The target was a thioredoxin family protein from Cyclobacterium, and the binder was a nanobody.

Target sequence: MEIMEPLTLKKYLNENPAVLIYFFGEGCGVCQVLYPKIKKLITDEFPKIDLLKLDAGHHLKLAAQLRMLSVPGILLFMEGKEVFRSNGLVSITDIQAQIARPYGFLYGE

Starting nanobody: EVQLVESGGGLVQAGGSLRLSCVASGITSGKILAAWYRQPPGNERDWVATIPNRTPVYADSVKGRFTVSRDNAKNTLYLQMNSLEPEDTATYYCWDMYESIWGQGTLVTVSS

A model of the two together, with the target as the first chain:
Amino acid sequence: MEIMEPLTLKKYLNENPAVLIYFFGEGCGVCQVLYPKIKKLITDEFPKIDLLKLDAGHHLKLAAQLRMLSVPGILLFMEGKEVFRSNGLVSITDIQAQIARPYGFLYGE
Amino acid sequence: EVQLVESGGGLVQAGGSLRLSCVASGITSGKILAAWYRQPPGNERDWVATIPNRTPVYADSVKGRFTVSRDNAKNTLYLQMNSLEPEDTATYYCWDMYESIWGQGTLVTVSS
Repeated sequence: MEIMEPLTLKKYLNENPAVLIYFFGEGCGVCQVLYPKIKKLITDEFPKIDLLKLDAGHHLKLAAQLRMLSVPGILLFMEGKEVFRSNGLVSITDIQAQIARPYGFLYGE
Repeated sequence: EVQLVESGGGLVQAGGSLRLSCVASGITSGKILAAWYRQPPGNERDWVATIPNRTPVYADSVKGRFTVSRDNAKNTLYLQMNSLEPEDTATYYCWDMYESIWGQGTLVTVSS
């Protein structure tokens, strides 16, 4: 059963101005190493972003609708629109840079 | 590590009210970003409400009857349930968005 159904996510994205979705999978070692870094980055530098951690194996319908093809997967939505995505290997520095610009536009920071 | 403990469930007559609590420990962000889910007997877990940084979001079936709130000083999330119906009978769970973990659940039984 999917914790976050596609319709539920659509409501959430429409009601909240900044949401970052982190898809992980069972047995994904890269996901386990990367997630603490993403969590720290959002908590320390982008605290107005809602961070949502989802198991891709338990969210097959949602992943299909979002065209999430691999884990770790990162999607940033602002004002209901996808502004950034990453699949696979990407540095935390690149992720930070991709978040900072739209975050600054949205929150004047 | 983050742990969630729900409480406040019990037996209530239709039309009644209950307040559920979800106490979180091990939080490093200073805020609780969580959701309430429920599992009716013999059914799958259904989403009830999400408590994000700004605007809570509700399932259509509970909108107007249920309200979520938080007390960051106590690391506690609340679910105020009003105008309860027998269809609201379920085990209610708190789910943490940051670590994708569940509490143990608290049972709510609404009798007609």

The site on the target combined hydrophobic residues (I3, Y12 and the strand leucines L51, L52 and L54) with charged ones (K11, E15, K39 and D50). The nanobody's CDR3 lay against that strand, while its CDR2 reached from the helix carrying target Y12 across to D50. Numbering is sequential along each chain and follows no antibody scheme. No experiment stands behind the structures or binding outcomes described here; all are computed predictions. Each round made one or more swaps in the parent, meaning the best design so far.

Once E99W was made in the first round, the predicted interaction with the target was undermined. Binder E99, in CDR3, had formed a salt bridge with target K39. Tryptophan is bulky and uncharged, so losing that pairing was a likely cause, although the variant could not be placed reliably on the target. The starting design remained the parent.

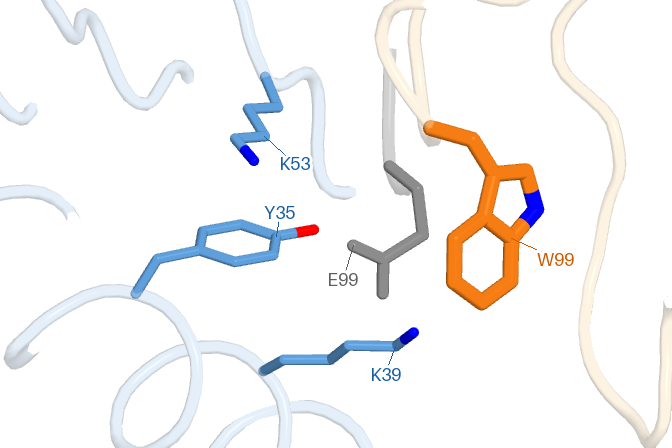
E99W near target Y35, K39 and K53, with the old side chain in gray, the new one in orange and target residues in blue. Throughout, dashed lines are the polar contacts of just the one model drawn; the discussion ignores those that don't recur across predictions.

Introducing N53Q gave an improvement in predicted binding. In CDR2, N53 had hydrogen-bonded to target D50 and to the backbone of P47. Glutamine offers the same amide on a side chain one carbon longer, and it kept those partners while also reaching the backbone of target I49. The extra reach may have outweighed the loss of the bond from its own backbone to D50. N53Q was carried forward.

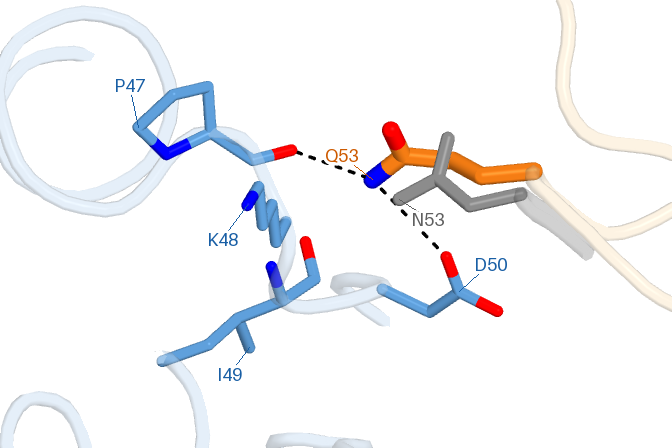
N53Q beside target P47, K48, I49 and D50.

The T50V/Y58T variant was predicted to leave the nanobody less able to bind. Valine at CDR2 position 50 rested against target Y12 as threonine had, but without a hydroxyl. Binder Y58 had only grazed target K11, and T58 found no lasting partner. Nearby, binder T55 lost its backbone hydrogen bond to target N16, which suggests a disturbed loop, though neither swap could be singled out. Both were dropped.

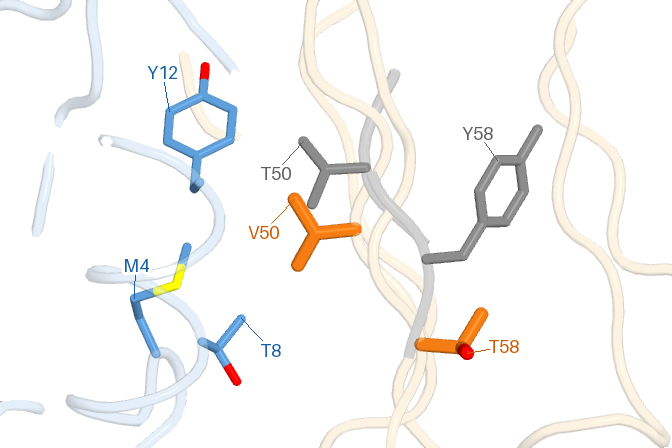
T50V/Y58T with target M4, T8 and Y12.

With W95N/M97D, the modelled complex seemed far more loosely bound. In the parent's CDR3, W95 lay against target I3, L52 and L54, while M97 touched target Y12 and L52 and paired its backbone with that of K53. No trustworthy arrangement emerged for the variant, which was set aside. A small amide and a carboxylate would probably cover this greasy surface poorly, and burying an unpaired charge is costly.

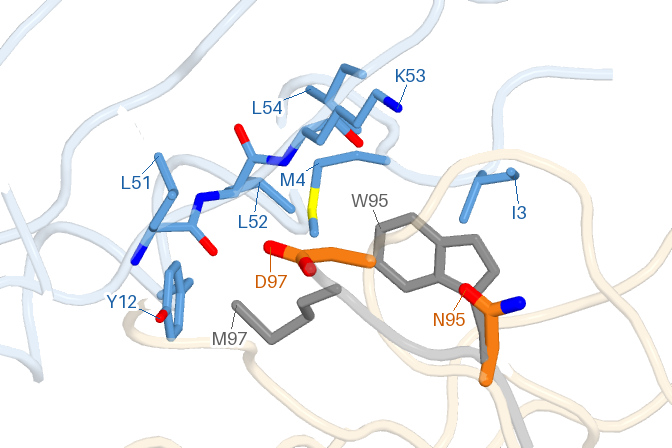
W95N/M97D laid onto the parent's pose, with target I3, M4, Y12 and L51 to L54.

Applied to the same parent, V57K/E99W was predicted to be strongly detrimental to binding. V57 in CDR2 had leaned on target K11 and E15, and binder E99 had made salt bridges with target K39 and K53. The variant's position was uncertain, but it had lost an acid and gained a lysine opposite a lysine-bearing surface, a plausible charge mismatch. E99W had already fared badly alone, in an earlier parent, so the share due to V57K was unclear. Neither was kept.

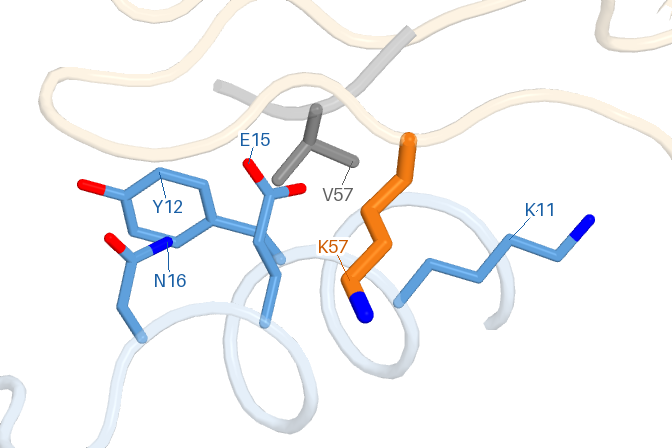
The V57K swap of this pair, near target K11, Y12, E15 and N16.

The P56T/W95Y change seemed to hurt predicted binding greatly. P56 in CDR2 had no persistent contact with the target, though a proline can shape a loop by restricting its backbone. Tyrosine kept position 95 aromatic but offered a smaller ring and a polar hydroxyl to target I3, L52 and L54. Without a dependable model of the complex, either swap could have been responsible, and the parent stood.

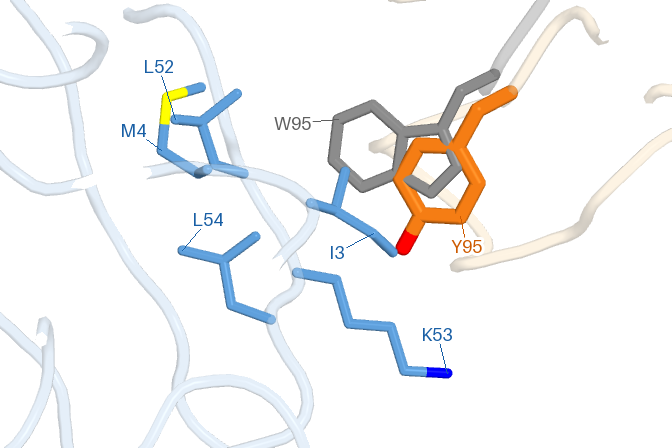
The W95Y swap of this pair, with target I3, M4, L52, K53 and L54.

Once L33K/W95N was made, the computed interaction was severely undermined. L33 in CDR1 had rested against target D50, so a lysine there could in principle have formed a salt bridge. The variant had no clear placement in which to check this. Asparagine again removed the broad ring of binder W95 from the hydrophobic patch, which may have overwhelmed any benefit. The pair was discarded.

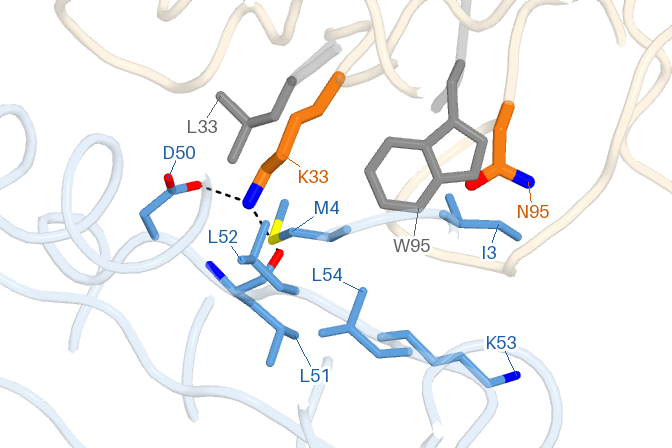
L33K/W95N with target I3, M4 and D50 to L54.

Introducing M97L brought a steep decline in predicted binding. Leucine is hydrophobic and close to methionine in size, but it is branched where methionine is slender and flexible. The space beside target Y12 and L52 may need that flexibility, and a poor fit could also strain the backbone pairing with target K53. This remained an inference, since the variant's contacts could not be established. Methionine stayed.

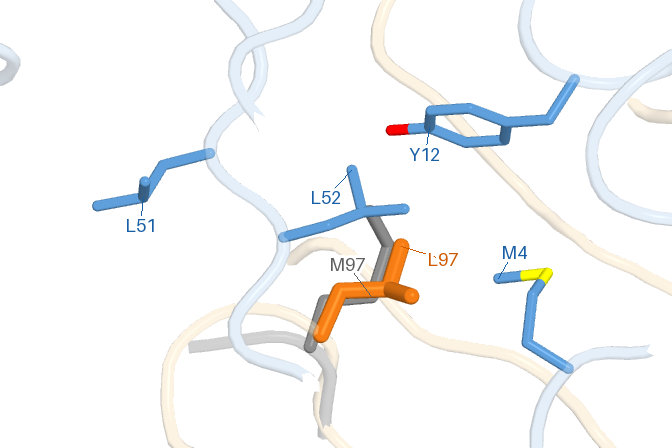
M97L among target M4, Y12, L51 and L52.

The R54K/V57L variant was expected to leave the nanobody better able to bind. In CDR2, R54 had touched target P17 while sitting near the like charge of target K48. K54 kept the P17 contact, no longer sat close to K48, and made a backbone hydrogen bond to target N16. The longer L57 added target Y12 to the K11 and E15 contacts that valine had made. Less repulsion and fuller packing may together have outweighed a lost salt bridge between binder D60 and target K11. Both swaps entered the parent, alongside N53Q.

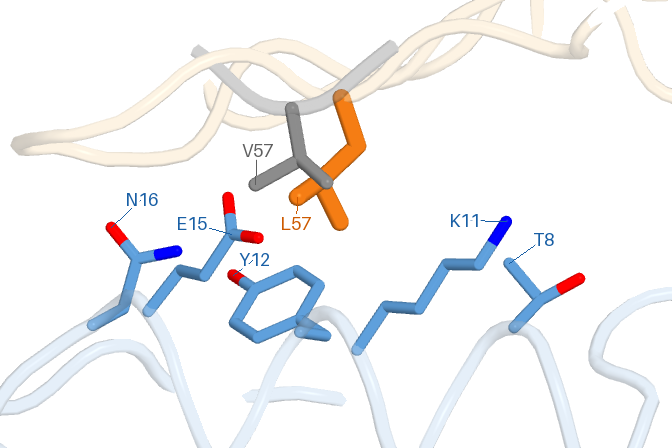
The V57L swap of this pair, with target T8, K11, Y12, E15 and N16.

With Y98R, the predicted complex seemed more loosely bound. Y98 in CDR3 had lain against target L51 and made a backbone hydrogen bond to Y35. Arginine instead formed a salt bridge with target D50 and a backbone pairing with K53, and binder W95 and M97 gained some packing. Meanwhile, binder P52 lost touch with target N16, and binder Q53 with P47 and K48. The new salt bridge apparently did not repay these losses, so tyrosine was retained.

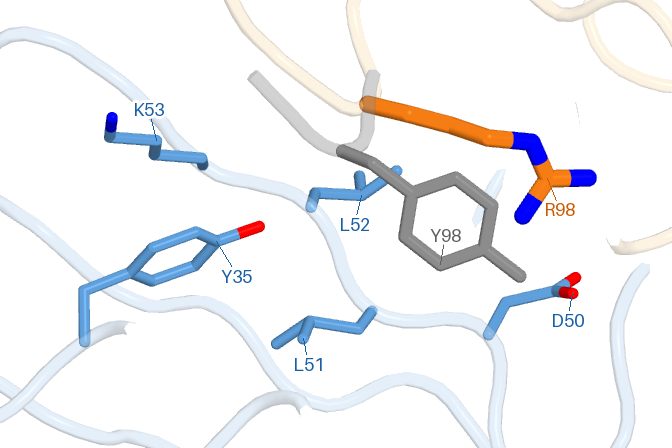
Y98R near target Y35 and D50 to K53.

S100W was predicted to be highly detrimental to binding the target. The small serine in CDR3 had hydrogen-bonded to the backbone of target K53. Tryptophan removed the hydroxyl and probably crowded a spot where the chains ran close together, although no reliable structure was available to show a clash. The swap was not kept.

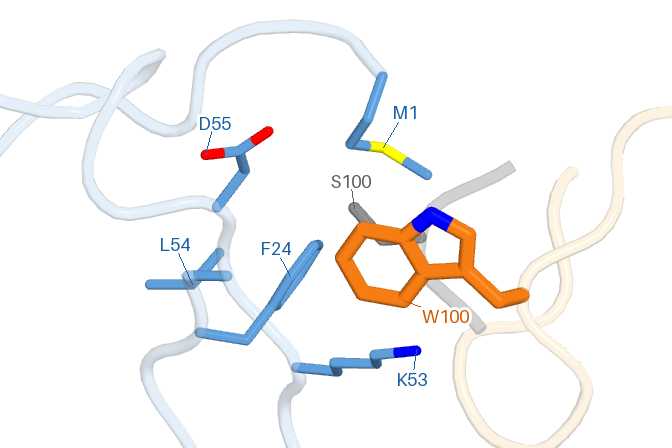
S100W with target M1, F24, K53, L54 and D55.

The W95F change seemed, in the prediction, to hurt badly. This round isolated position 95, previously altered only in pairs. Phenylalanine is aromatic and hydrophobic, yet the variant found no convincing fit. The likely lesson was that covering target I3, L52 and L54 took the size and shape of tryptophan's double ring, which the parent kept.

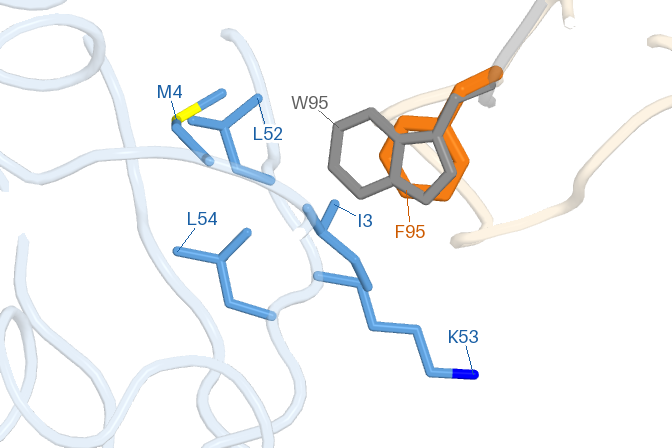
W95F with target I3, M4, L52, K53 and L54.

Once L33N/L57Y was made, the modelled interaction was greatly weakened. Binder L33 had contacted target D50, and binder L57 had fitted against K11, Y12 and E15 on the target helix. Asparagine offered less nonpolar surface, and tyrosine may have been too large for its place. The variant's geometry was unresolved and the effects could not be separated. Both leucines stayed.

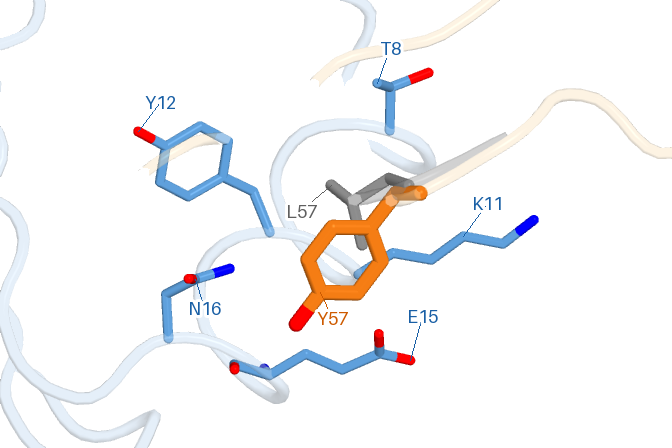
The L57Y swap of this pair, laid onto the parent's pose, with target T8, K11, Y12, E15 and N16.

Introducing P52L/K54R produced a large decline in computed binding. P52 in CDR2 had sat against target Y12 and N16, whereas leucine met K11, Y12 and E15. The restored arginine engaged target E15 in place of N16 and P17, and the nanobody shifted on the target. New polar contacts appeared, including a salt bridge from binder K31 to target D50, but binder L33, W47 and T50 came away from target D50, T8 and Y12, respectively. The bulkier leucine may have levered them off, though it was not tested alone. The parent was unchanged.

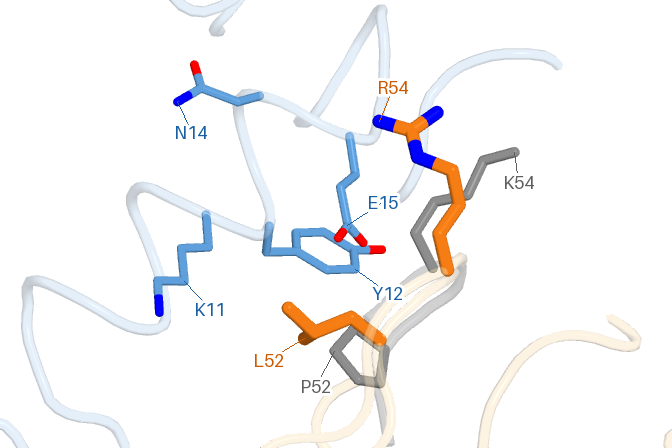
P52L/K54R with the parent laid onto the variant's pose, near target K11, Y12, N14 and E15.

The P52A variant was predicted to leave the nanobody far better able to bind. Alanine gave up proline's packing and merely brushed target E15 and N16, so its own contacts did not explain the gain. Elsewhere, K31 in CDR1 formed a salt bridge with target D50 and took over from binder Q53 in hydrogen-bonding to the backbones of P47 and I49. A smaller, less constrained residue plausibly let the loops settle differently. The same salt bridge had appeared with P52L/K54R, so it was not sufficient alone; here binder L33, W47 and T50 also kept their packing. P52A joined the parent.

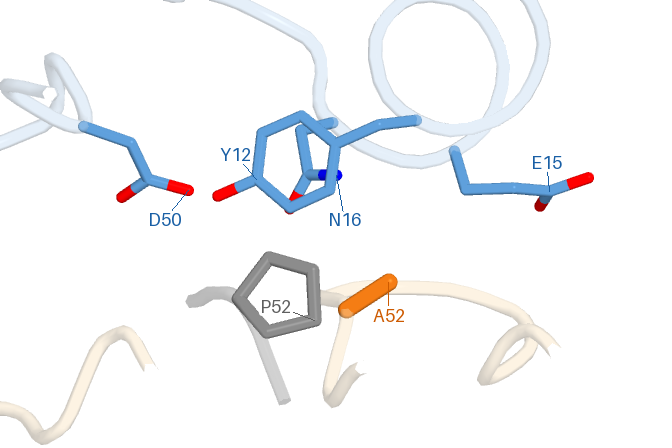
P52A with target Y12, E15, N16 and D50.

With I51L, the modelled complex seemed much more loosely bound. Either side chain at this CDR2 position only skimmed target Y12. Binder W95 traded target M4 and H59 for L52, while binder Y98 and S100 gained hydrogen bonds to target T43 and the K53 backbone, respectively. These contacts did not account for so large a drop. Isoleucine may have supported the loop from within the nanobody, and it was retained.

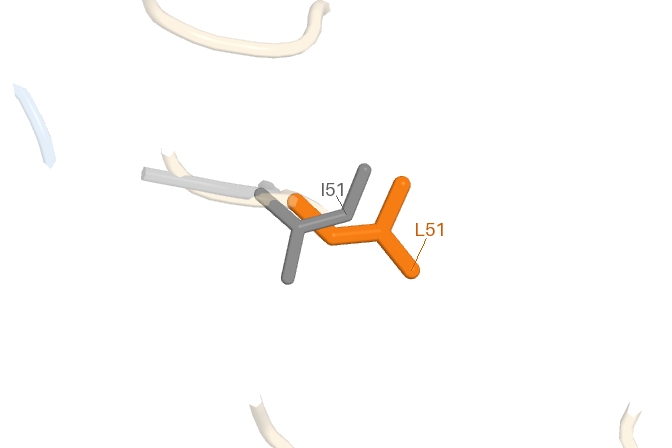
I51L, with no target residue near enough to be drawn.

The best design overall carried P52A/N53Q/R54K/V57L. It was predicted to bind far better than the starting nanobody, and its interface was modelled with confidence.

Final nanobody: EVQLVESGGGLVQAGGSLRLSCVASGITSGKILAAWYRQPPGNERDWVATIAQKTPLYADSVKGRFTVSRDNAKNTLYLQMNSLEPEDTATYYCWDMYESIWGQGTLVTVSS

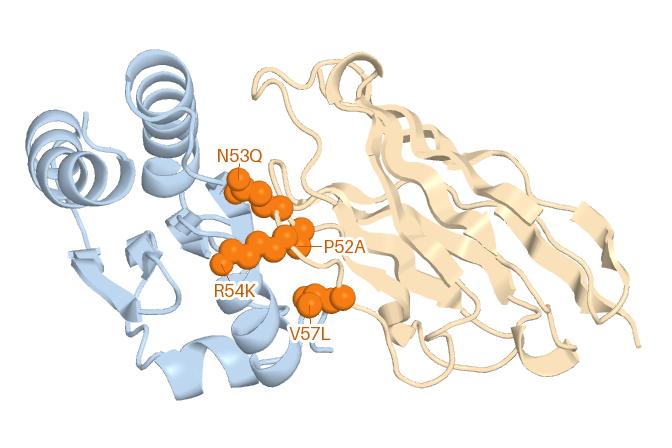
The whole final complex, with the target in pale blue, the binder in pale orange and side chains that differ from the start as orange spheres.

Against this target, the predictions favored a closely fitted hydrophobic center: binder W95 over target I3, M4, L54 and H59, and a flexible M97 against target Y12 and L52, its backbone paired with K53. Beside these, they preferred aromatic Y98 on target L51, acidic E99 opposite target K39, and small S100. Framework residues Y37 and W102 on target I3, and W47 on T8, completed this surface but were never varied.

The predicted gains all came from CDR2, where the favored combination was a small alanine at 52, glutamine at 53, and lysine at 54 together with leucine at 57. In that setting, binder residues 53 to 55 made backbone hydrogen bonds to target E15 and N16, while binder K31 supplied a positive charge for target D50. The predictions argued against shrinking W95, making the center polar, or putting tryptophan at 99 or 100. They also warned against assuming that a similar side chain is a safe one, since W95F, M97L and I51L each carried a large computed cost.